Nanobody mutations against a thioredoxin family protein

Target, a thioredoxin family protein from Bacteroidota (possibly one domain of it): MKVIYSILVLFILTSNNNSFAQKNSSLELGSIIPMSKELMINVNNEKMSLNNNFNENGLLVVFSCNTCPFVVMWEDRYRQLEKMCHLNKVGMVYINSNEAKRNGDDSKEAMKNYAKSMGYTFPYLIDQNSTIANAFGAKTTPHIYLFDKNKKLVYKGAIDDNFKDISQVKETYLLDAIQQMISGEDIKIKETNAKGCSIKRELNSRK

Starting nanobody, numbered sequentially along the chain: EVQLVESGGGVVQPGGSLRLSCVASRITFNLQVMAWYRQTPGNQRDWLATIFLNGKPYYADSVKGRFTVSRDNAKNTVYLQMNSLRPEDTALYYCRDKLRKYWGQGTLVTVSS

Predicted complex (target, then binder):
Amino acid sequence: MKVIYSILVLFILTSNNNSFAQKNSSLELGSIIPMSKELMINVNNEKMSLNNNFNENGLLVVFSCNTCPFVVMWEDRYRQLEKMCHLNKVGMVYINSNEAKRNGDDSKEAMKNYAKSMGYTFPYLIDQNSTIANAFGAKTTPHIYLFDKNKKLVYKGAIDDNFKDISQVKETYLLDAIQQMISGEDIKIKETNAKGCSIKRELNSRK
Amino acid sequence: EVQLVESGGGVVQPGGSLRLSCVASRITFNLQVMAWYRQTPGNQRDWLATIFLNGKPYYADSVKGRFTVSRDNAKNTVYLQMNSLRPEDTALYYCRDKLRKYWGQGTLVTVSS
């Protein structure tokens, strides 16, 4: 009489909660700038791409909007950033991806008035359907992406370490990154946490 | 253009309290971010507190726990409640719309015995 041992191997599904993490993943350092030929309009109805806005030493991309209090808190850093970019032949663009607010606070007319009032000297672009923000994995305003002369991402994150007030800044992340990029040095801090309002996408704009 | 008028300053003894008010008028757009500053003679203005339109506050370390910023959006008014006042709190106090660059005349707070 032979007893057959049935070994029931219970496969415990060790499903990590690795489930849903891939939506809008932030662009990795060293990536070539995505969707660089996609045409956007600026606040004056002029069509341009990210490629059109590169200068000799790279491009600074700032995801922004008109009424986010974090954008307002950081506004007083932009004049120095613009001056540095102009002097060092780095292009710069502001990108408004708030499609859910396009008929109100983030309308083209409101953006034009905001850019004039703040004295922007670089283009302020409409990211229709949030297409550029999705390709970058941008989540907040402001959110910084700095590309070098080879169109590779070399810094992403925040402008500096303190949105509360310019007098409280101890780490000038973006200014340092631009300086190090231009000098051909290694950028010491390549990534920081962006802080701000969430970008106001419309769900149907993904299609 | 936005006009800001500060009030509620005065003379108070150490350990005392004052409530400052800032009334905004001629508003053509929202007051997304409002802030309080103070200045002593010969010094730059020091940031104290910020408040968002939704009521979320932020404080400088030097006043955290003693000062409370609040707002009444129906009245376009921002408040600074100052408790446990010290002689070093003696200054001219200003409110500001962070988006716009204008300063009011301020309201004087004197903390002395």
């Amino acid at each position: 009489m032979k007893v057959i041992y049935s070994i029931l191997v219970l496969f415990i599904l060790t499903s990590n909660n690795n489930s849903f993490a891939q939506k809008n993943s932030s662009l990795e350092l060293g990536s070539i700038i995505p969707m660089s030929k996609e045409l956007m309009i600026n606040v004056n109805n002029e069509k341009m791409s990210l490629n059109n806005n590169f200068n000799e030493n790279g491009l600074l991309v700032v995801f922004s909007c008109n009424t986010c209090p974090f954008v307002v808190m950081w506004e007083d850093r932009y004049r120095q950033l613009e001056k540095m970019c102009h002097l060092n032949k780095v292009g710069m663009v502001y990108i408004n991806s708030n499609e859910a607010k396009r008929n109100g606070d983030d309308s083209k007319e409101a953006m034009k008035n905001y850019a004039k009032s703040m004295g922007y000297t670089f283009p302020y672009l409409i990211d229709q359907n949030s297409t550029i923000a999705n390709a970058f994995g941008a989540k907040t305003t402001p959110h910084i992406y700095l590309f070098d002369k080879n169109k590779k991402l070399v810094y992403k994150g925040a402008i500096d370490d303190n949105f509360k007030d310019i007098s409280q800044v101890k780490e000038t992340y973006l200014l340092d990154a631009i300086q190090q990029m231009i000098s051909g040095e290694d950028i010491k801090i390549k990534e920081t946490n962006a802080k701000g309002c969430s970008i106001k996408r419309e769900l149907n704009s993904r299609k | 253009e936005v006009q800001l008028v500060e009030s509620g300053g005065g003379v108070v003894q150490p350990g005392g309290s004052l409530r400052l008010s800032c009334v905004a008028s001629r508003i053509t757009f929202n007051l997304q971010v409002m802030a309080w500053y103070r200045q002593t003679p010969g010094n730059q203005r020091d940031w104290l507190a910020t408040i968002f339109l939704n009521g979320k506050p932020y404080y400088a370390d030097s006043v955290k726990g003693r000062f409370t910023v609040s707002r009444d959006n129906a009245k376009n008014t921002v408040y600074l409640q100052m408790n446990s006042l010290r002689p070093e709190d003696t200054a001219l106090y200003y409110c500001r719309d962070k988006l716009r660059k204008y300063w009011g005349q301020g309201t004087l707070v004197t903390v002395s015995s």

All structures and changes in binding described here were predicted by computation, and none was measured.

Trial 1. The first mutation was F52I, in the nanobody's CDR2, where the phenylalanine rested against P69, F70 and M73 on a target helix. The variant was predicted to bind more tightly and became the current lead. Isoleucine kept only the contact with P69, so the gain did not come from touching more of the target. A compact, branched hydrocarbon may simply have fitted this nonpolar spot more comfortably than a ring.

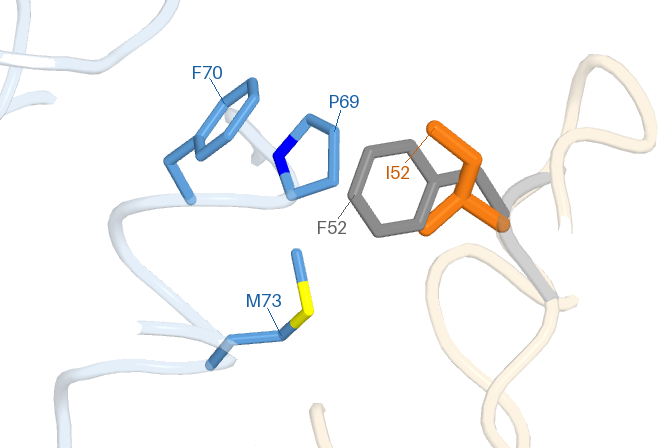
F52I near target P69, F70 and M73, with the old side chain in gray, the new one in orange and target residues in blue. Each close-up shows one of several predicted models, with close polar atoms joined by dashes; the description keeps to bonds found in a majority of the models.

Trial 2. K98T/L99Y changed neighboring positions in CDR3. In the current lead, K98 only grazed target V72, M73, K164 and D165, while L99 lay against V72 and Y114. The pair was computed to be strongly unfavorable, and no reliable binding arrangement emerged. Losing the lysine's charge or crowding the leucine's site could have been responsible, but the effects could not be separated.

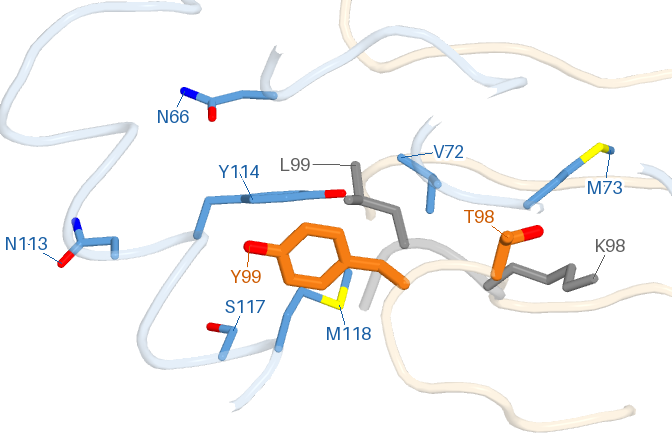
K98T/L99Y, with target residues including V72, M73, Y114 and M118.

Trial 3. Y58W replaced a CDR2 tyrosine that touched target M73, F163 and K164. Predicted binding was essentially unchanged, and the current lead kept its tyrosine. Tryptophan reached the same residues, suggesting that there was room for a larger ring but little to gain from it.

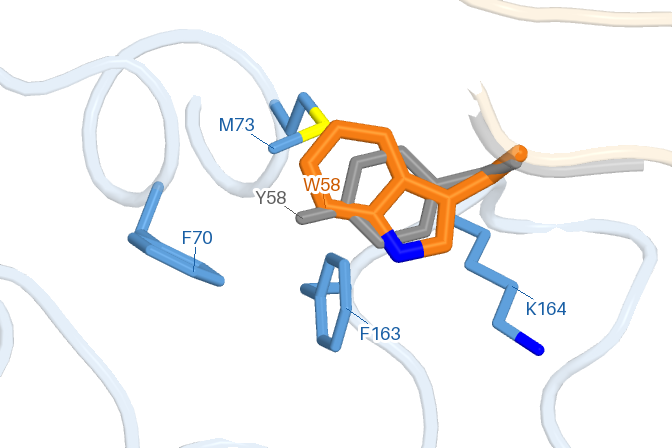
Y58W beside target F70, M73, F163 and K164.

Trial 4. K98F put an aromatic ring in place of the CDR3 lysine that brushed target V72, M73, K164 and D165. This variant was predicted to bind much more weakly and could not be placed on the target with confidence. Light contact evidently did not make the lysine expendable. Its positive charge may have suited the nearby acidic residues, including D165, with which it had formed a salt bridge in the starting design.

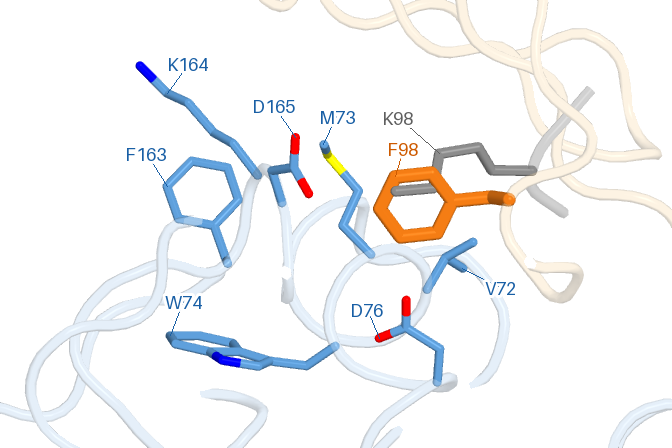
K98F among target residues including V72, M73, K164 and D165.

Trial 5. Next came L99W/K101P, both in CDR3. L99 contacted target V72 and Y114, while K101 leaned on M118 and sat close to the similarly charged R79. The combination was computed to be very unfavorable, leaving the binding geometry uncertain. Tryptophan added bulk and proline restricted the backbone, either of which might have disturbed the loop. This trial alone could not assign the blame.

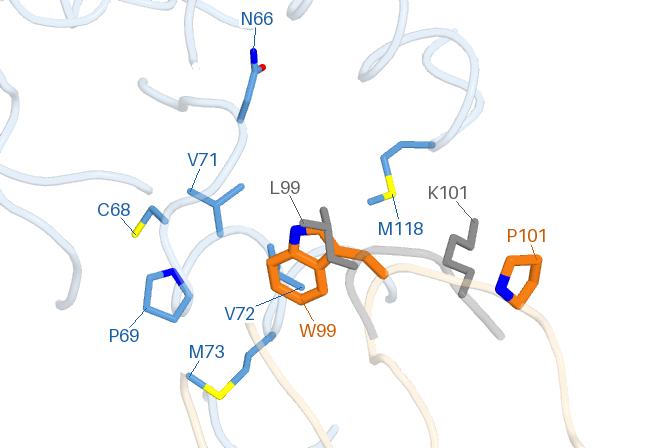
L99W/K101P laid onto the earlier design's pose, near target residues including P69, V72, M73 and M118.

Trial 6. Y58F removed just the hydroxyl from the CDR2 tyrosine lying against target M73, F163 and K164. Much weaker binding was predicted. The ring kept the same partners, but elsewhere the nanobody's framework residue Y37 lost its hydrogen bond to target D165. Since tryptophan had been tolerated, a polar group on the ring may have helped seat this side of the nanobody, although the contacts at position 58 did not show how.

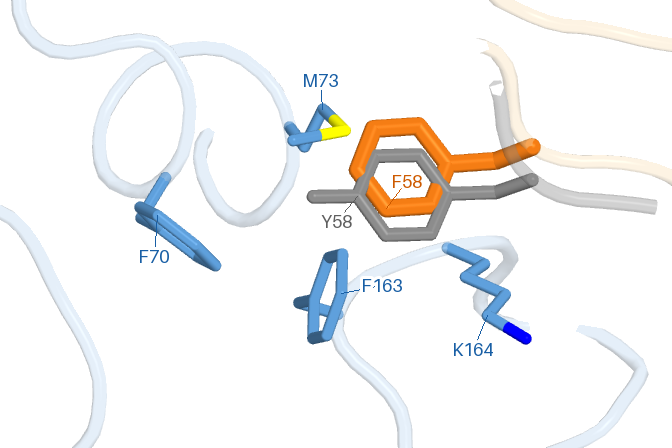
Y58F next to target F70, M73, F163 and K164.

Trial 7. I52Q exchanged the CDR2 isoleucine, which rested on target P69, for a polar side chain. The mutation was computed to be highly unfavorable. Glutamine still reached P69, but the nanobody shifted and its K101 lost contact with target M118. The nonpolar surface around the proline probably offered little to compensate an amide for giving up its hydrogen bonds to water.

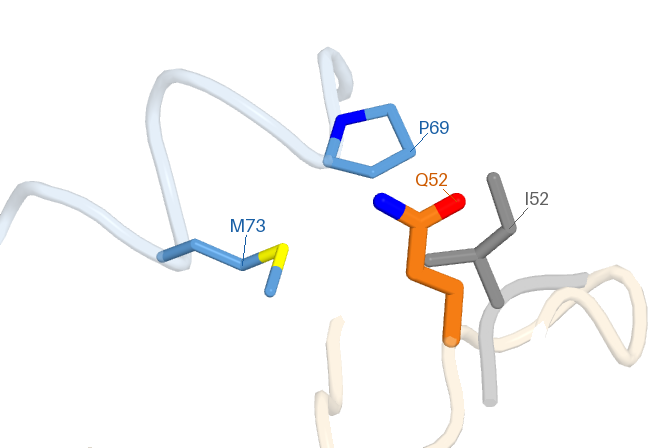
I52Q alongside target P69 and M73.

Trial 8. With Y58R, a flexible, positive side chain replaced the CDR2 tyrosine that met target M73, F163 and K164. The variant was predicted to bind far more weakly, and no dependable model of its complex was obtained. Arginine gave up the aromatic ring and would have brought a like charge toward K164, both plausible costs.

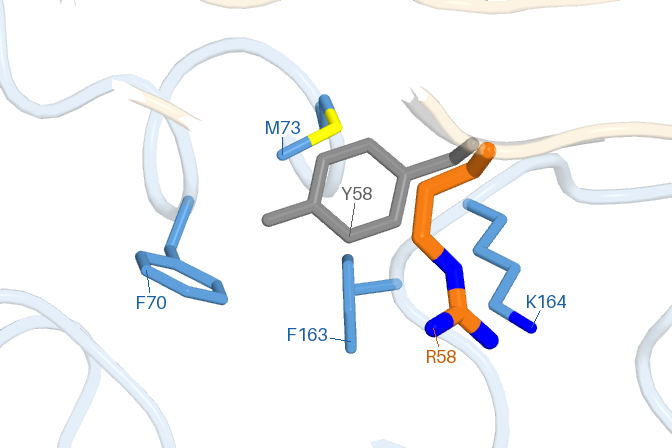
Y58R laid onto the earlier design's pose, with target F70, M73, F163 and K164.

Trial 9. K98I tested a branched hydrocarbon in CDR3, where the lysine made only glancing contact with target V72, M73, K164 and D165. It was computed to be strongly unfavorable. The nanobody adopted a different orientation, with isoleucine against target M73 and D76. Together with K98F, this suggested that nonpolar contact could not replace the lysine's charge and flexible reach.

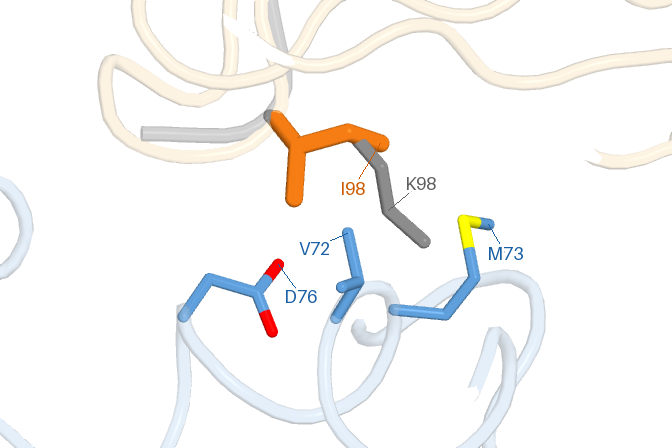
K98I near target V72, M73 and D76, with the old binder laid onto the new pose.

Trial 10. L99W was tried alone, enlarging the CDR3 leucine that sat against target V72 and Y114. The prediction was for much weaker binding, with no trustworthy placement on the target. Tryptophan was therefore enough to do the kind of damage seen in trial 5, leaving the effect of K101P unknown. The site was probably too confined for a large ring, which would also fit the result for K98T/L99Y.

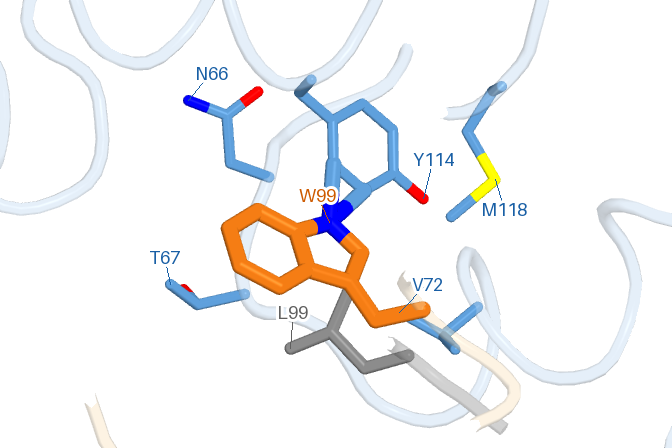
L99W with target residues including V72, Y114 and M118.

Trial 11. Q32L altered a CDR1 glutamine that only skimmed T67, in a target loop. The mutation was computed to be favorable, and the design carrying F52I/Q32L became the current lead. Leucine settled against both T67 and P69. It likely extended the nonpolar coverage around the proline, which nanobody V33 and I52 already touched.

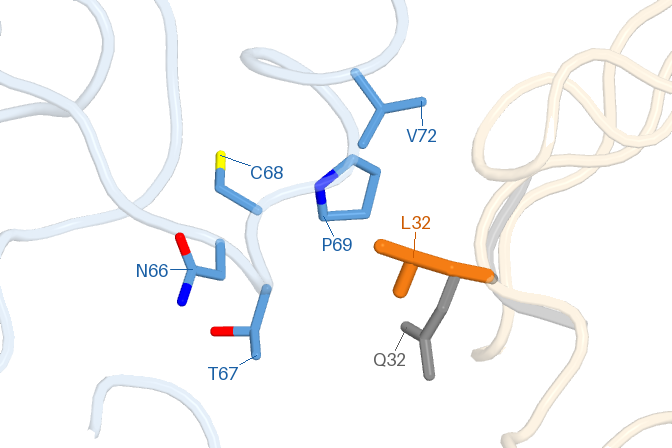
Q32L by target N66, T67, C68, P69 and V72.

Trial 12. Y58E placed an acid in CDR2, where the tyrosine of the current lead contacted target F163 and K164. This design was predicted to bind much more weakly. Glutamate formed a salt bridge with K164, and nanobody K98 gained one with D165, but the contact between position 58 and F163 disappeared. Charge pairs that may be partly exposed to water often contribute little, and these apparently could not make up for the missing ring.

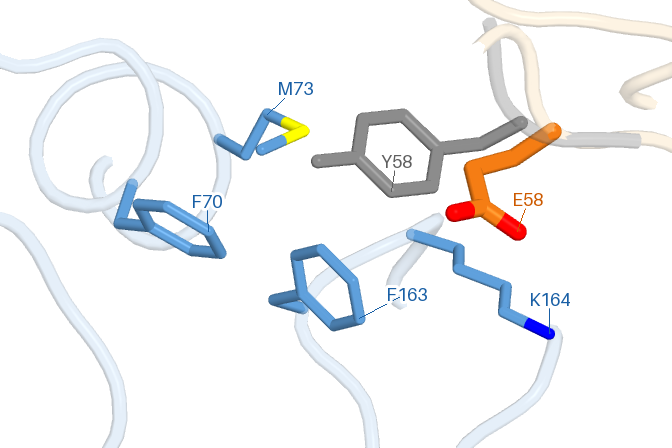
Y58E facing target F70, M73, F163 and K164.

Trial 13. L32G removed the CDR1 side chain that covered target T67 and P69. The change was computed to be very unfavorable. Glycine made no lasting contact with the target, and a salt bridge gained between nanobody K98 and target D165 did not rescue it. This supported the idea that the leucine's nonpolar bulk was useful, though glycine could also have loosened the loop.

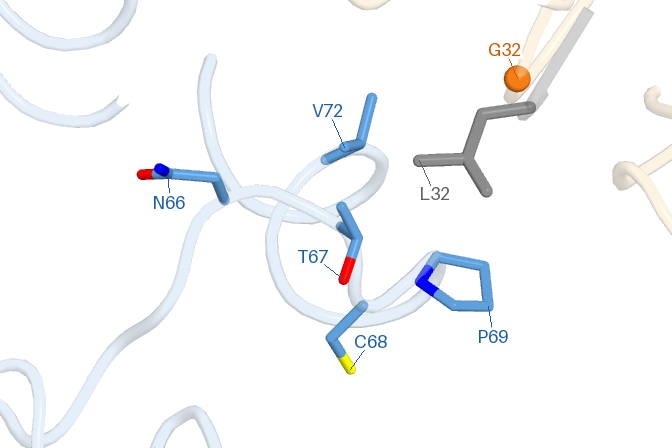
L32G near target N66, T67, C68, P69 and V72.

Trial 14. V33D/Y58L combined mutations in CDR1 and CDR2. V33 nestled against target P69, V72 and M73, and Y58 against F163 and K164. The double mutant was predicted to bind far more weakly, and its position on the target remained unresolved. A charge against such a hydrophobic patch was likely costly, as was losing the ring at 58, but neither mutation was tested alone.

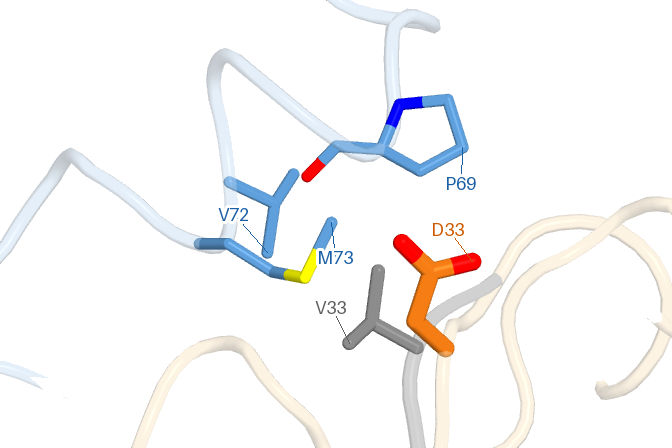
V33D laid onto the earlier design's pose, beside target P69, V72 and M73.

Trial 15. N54D/K101R changed a CDR2 asparagine with no persistent target contact and a CDR3 lysine that, in the current lead, only grazed target S117 and M118. Tighter binding was predicted, and both mutations were kept. D54 likewise made no stable contact, whereas R101 lay against M118 and hydrogen-bonded to the backbone of S117 and M118, despite being near the target's positive R79. Elsewhere, nanobody F29 picked up target N113, and T50 and Y58 met M73. Arginine's several hydrogen-bond donors offered a plausible explanation, since they suit the free carbonyls at the end of a helix, but a contribution from N54D could not be excluded.

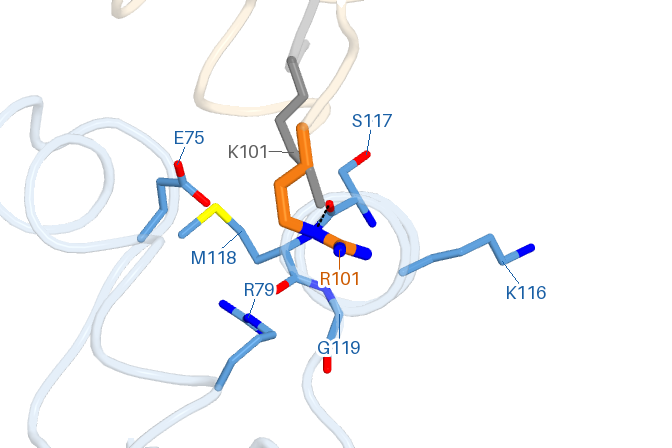
K101R with target residues including R79, S117, M118 and G119.

The best design overall carried Q32L/F52I/N54D/K101R. It was predicted to bind much more tightly than the starting nanobody, and its interface was modelled with confidence.

Final sequence: EVQLVESGGGVVQPGGSLRLSCVASRITFNLLVMAWYRQTPGNQRDWLATIILDGKPYYADSVKGRFTVSRDNAKNTVYLQMNSLRPEDTALYYCRDKLRRYWGQGTLVTVSS

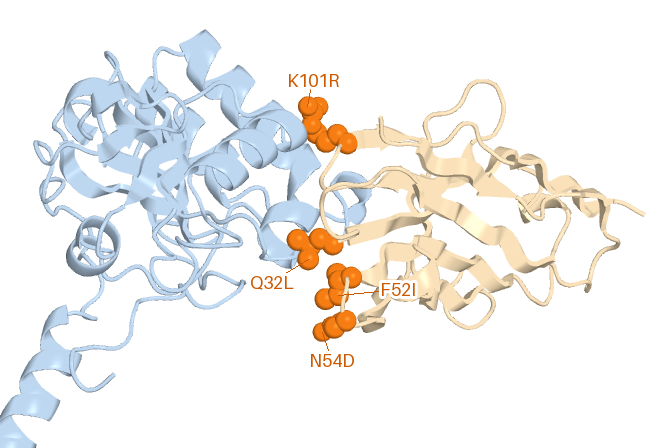
The whole final complex, with the target in pale blue, the nanobody in pale orange and the side chains that differ from the start as orange spheres.

The predictions favored modestly sized aliphatic side chains over the target's nonpolar patch around P69, V72 and M73. Nanobody L32, V33 and I52 converged on P69, while L99 covered V72, Y114 and M118. At position 58, facing target M73, F163 and K164, they favored an aromatic ring bearing a polar group, either tyrosine or tryptophan.

Around that patch, the final model relied on polar contacts. Nanobody K98 hydrogen-bonded to the backbone of target M73, R96 formed a salt bridge with E75, and R101 bonded to the backbone of S117 and M118. From the framework, Y37 hydrogen-bonded to target D165 and W47 lay against K164, D165 and Q168. Y37, W47 and R96 were never mutated, so their importance was inferred only from the structure, and R101 was tested only together with D54.

The predictions argued against glycine at 32, glutamine at 52, phenylalanine or a charged residue at 58, hydrophobic replacements for K98 and tryptophan at 99. An acid at 33 also looked risky, though it was tried only in a pair. Overall, they favored well-fitted nonpolar contact and preserved hydrogen bonds over extra bulk or a salt bridge gained at the cost of packing.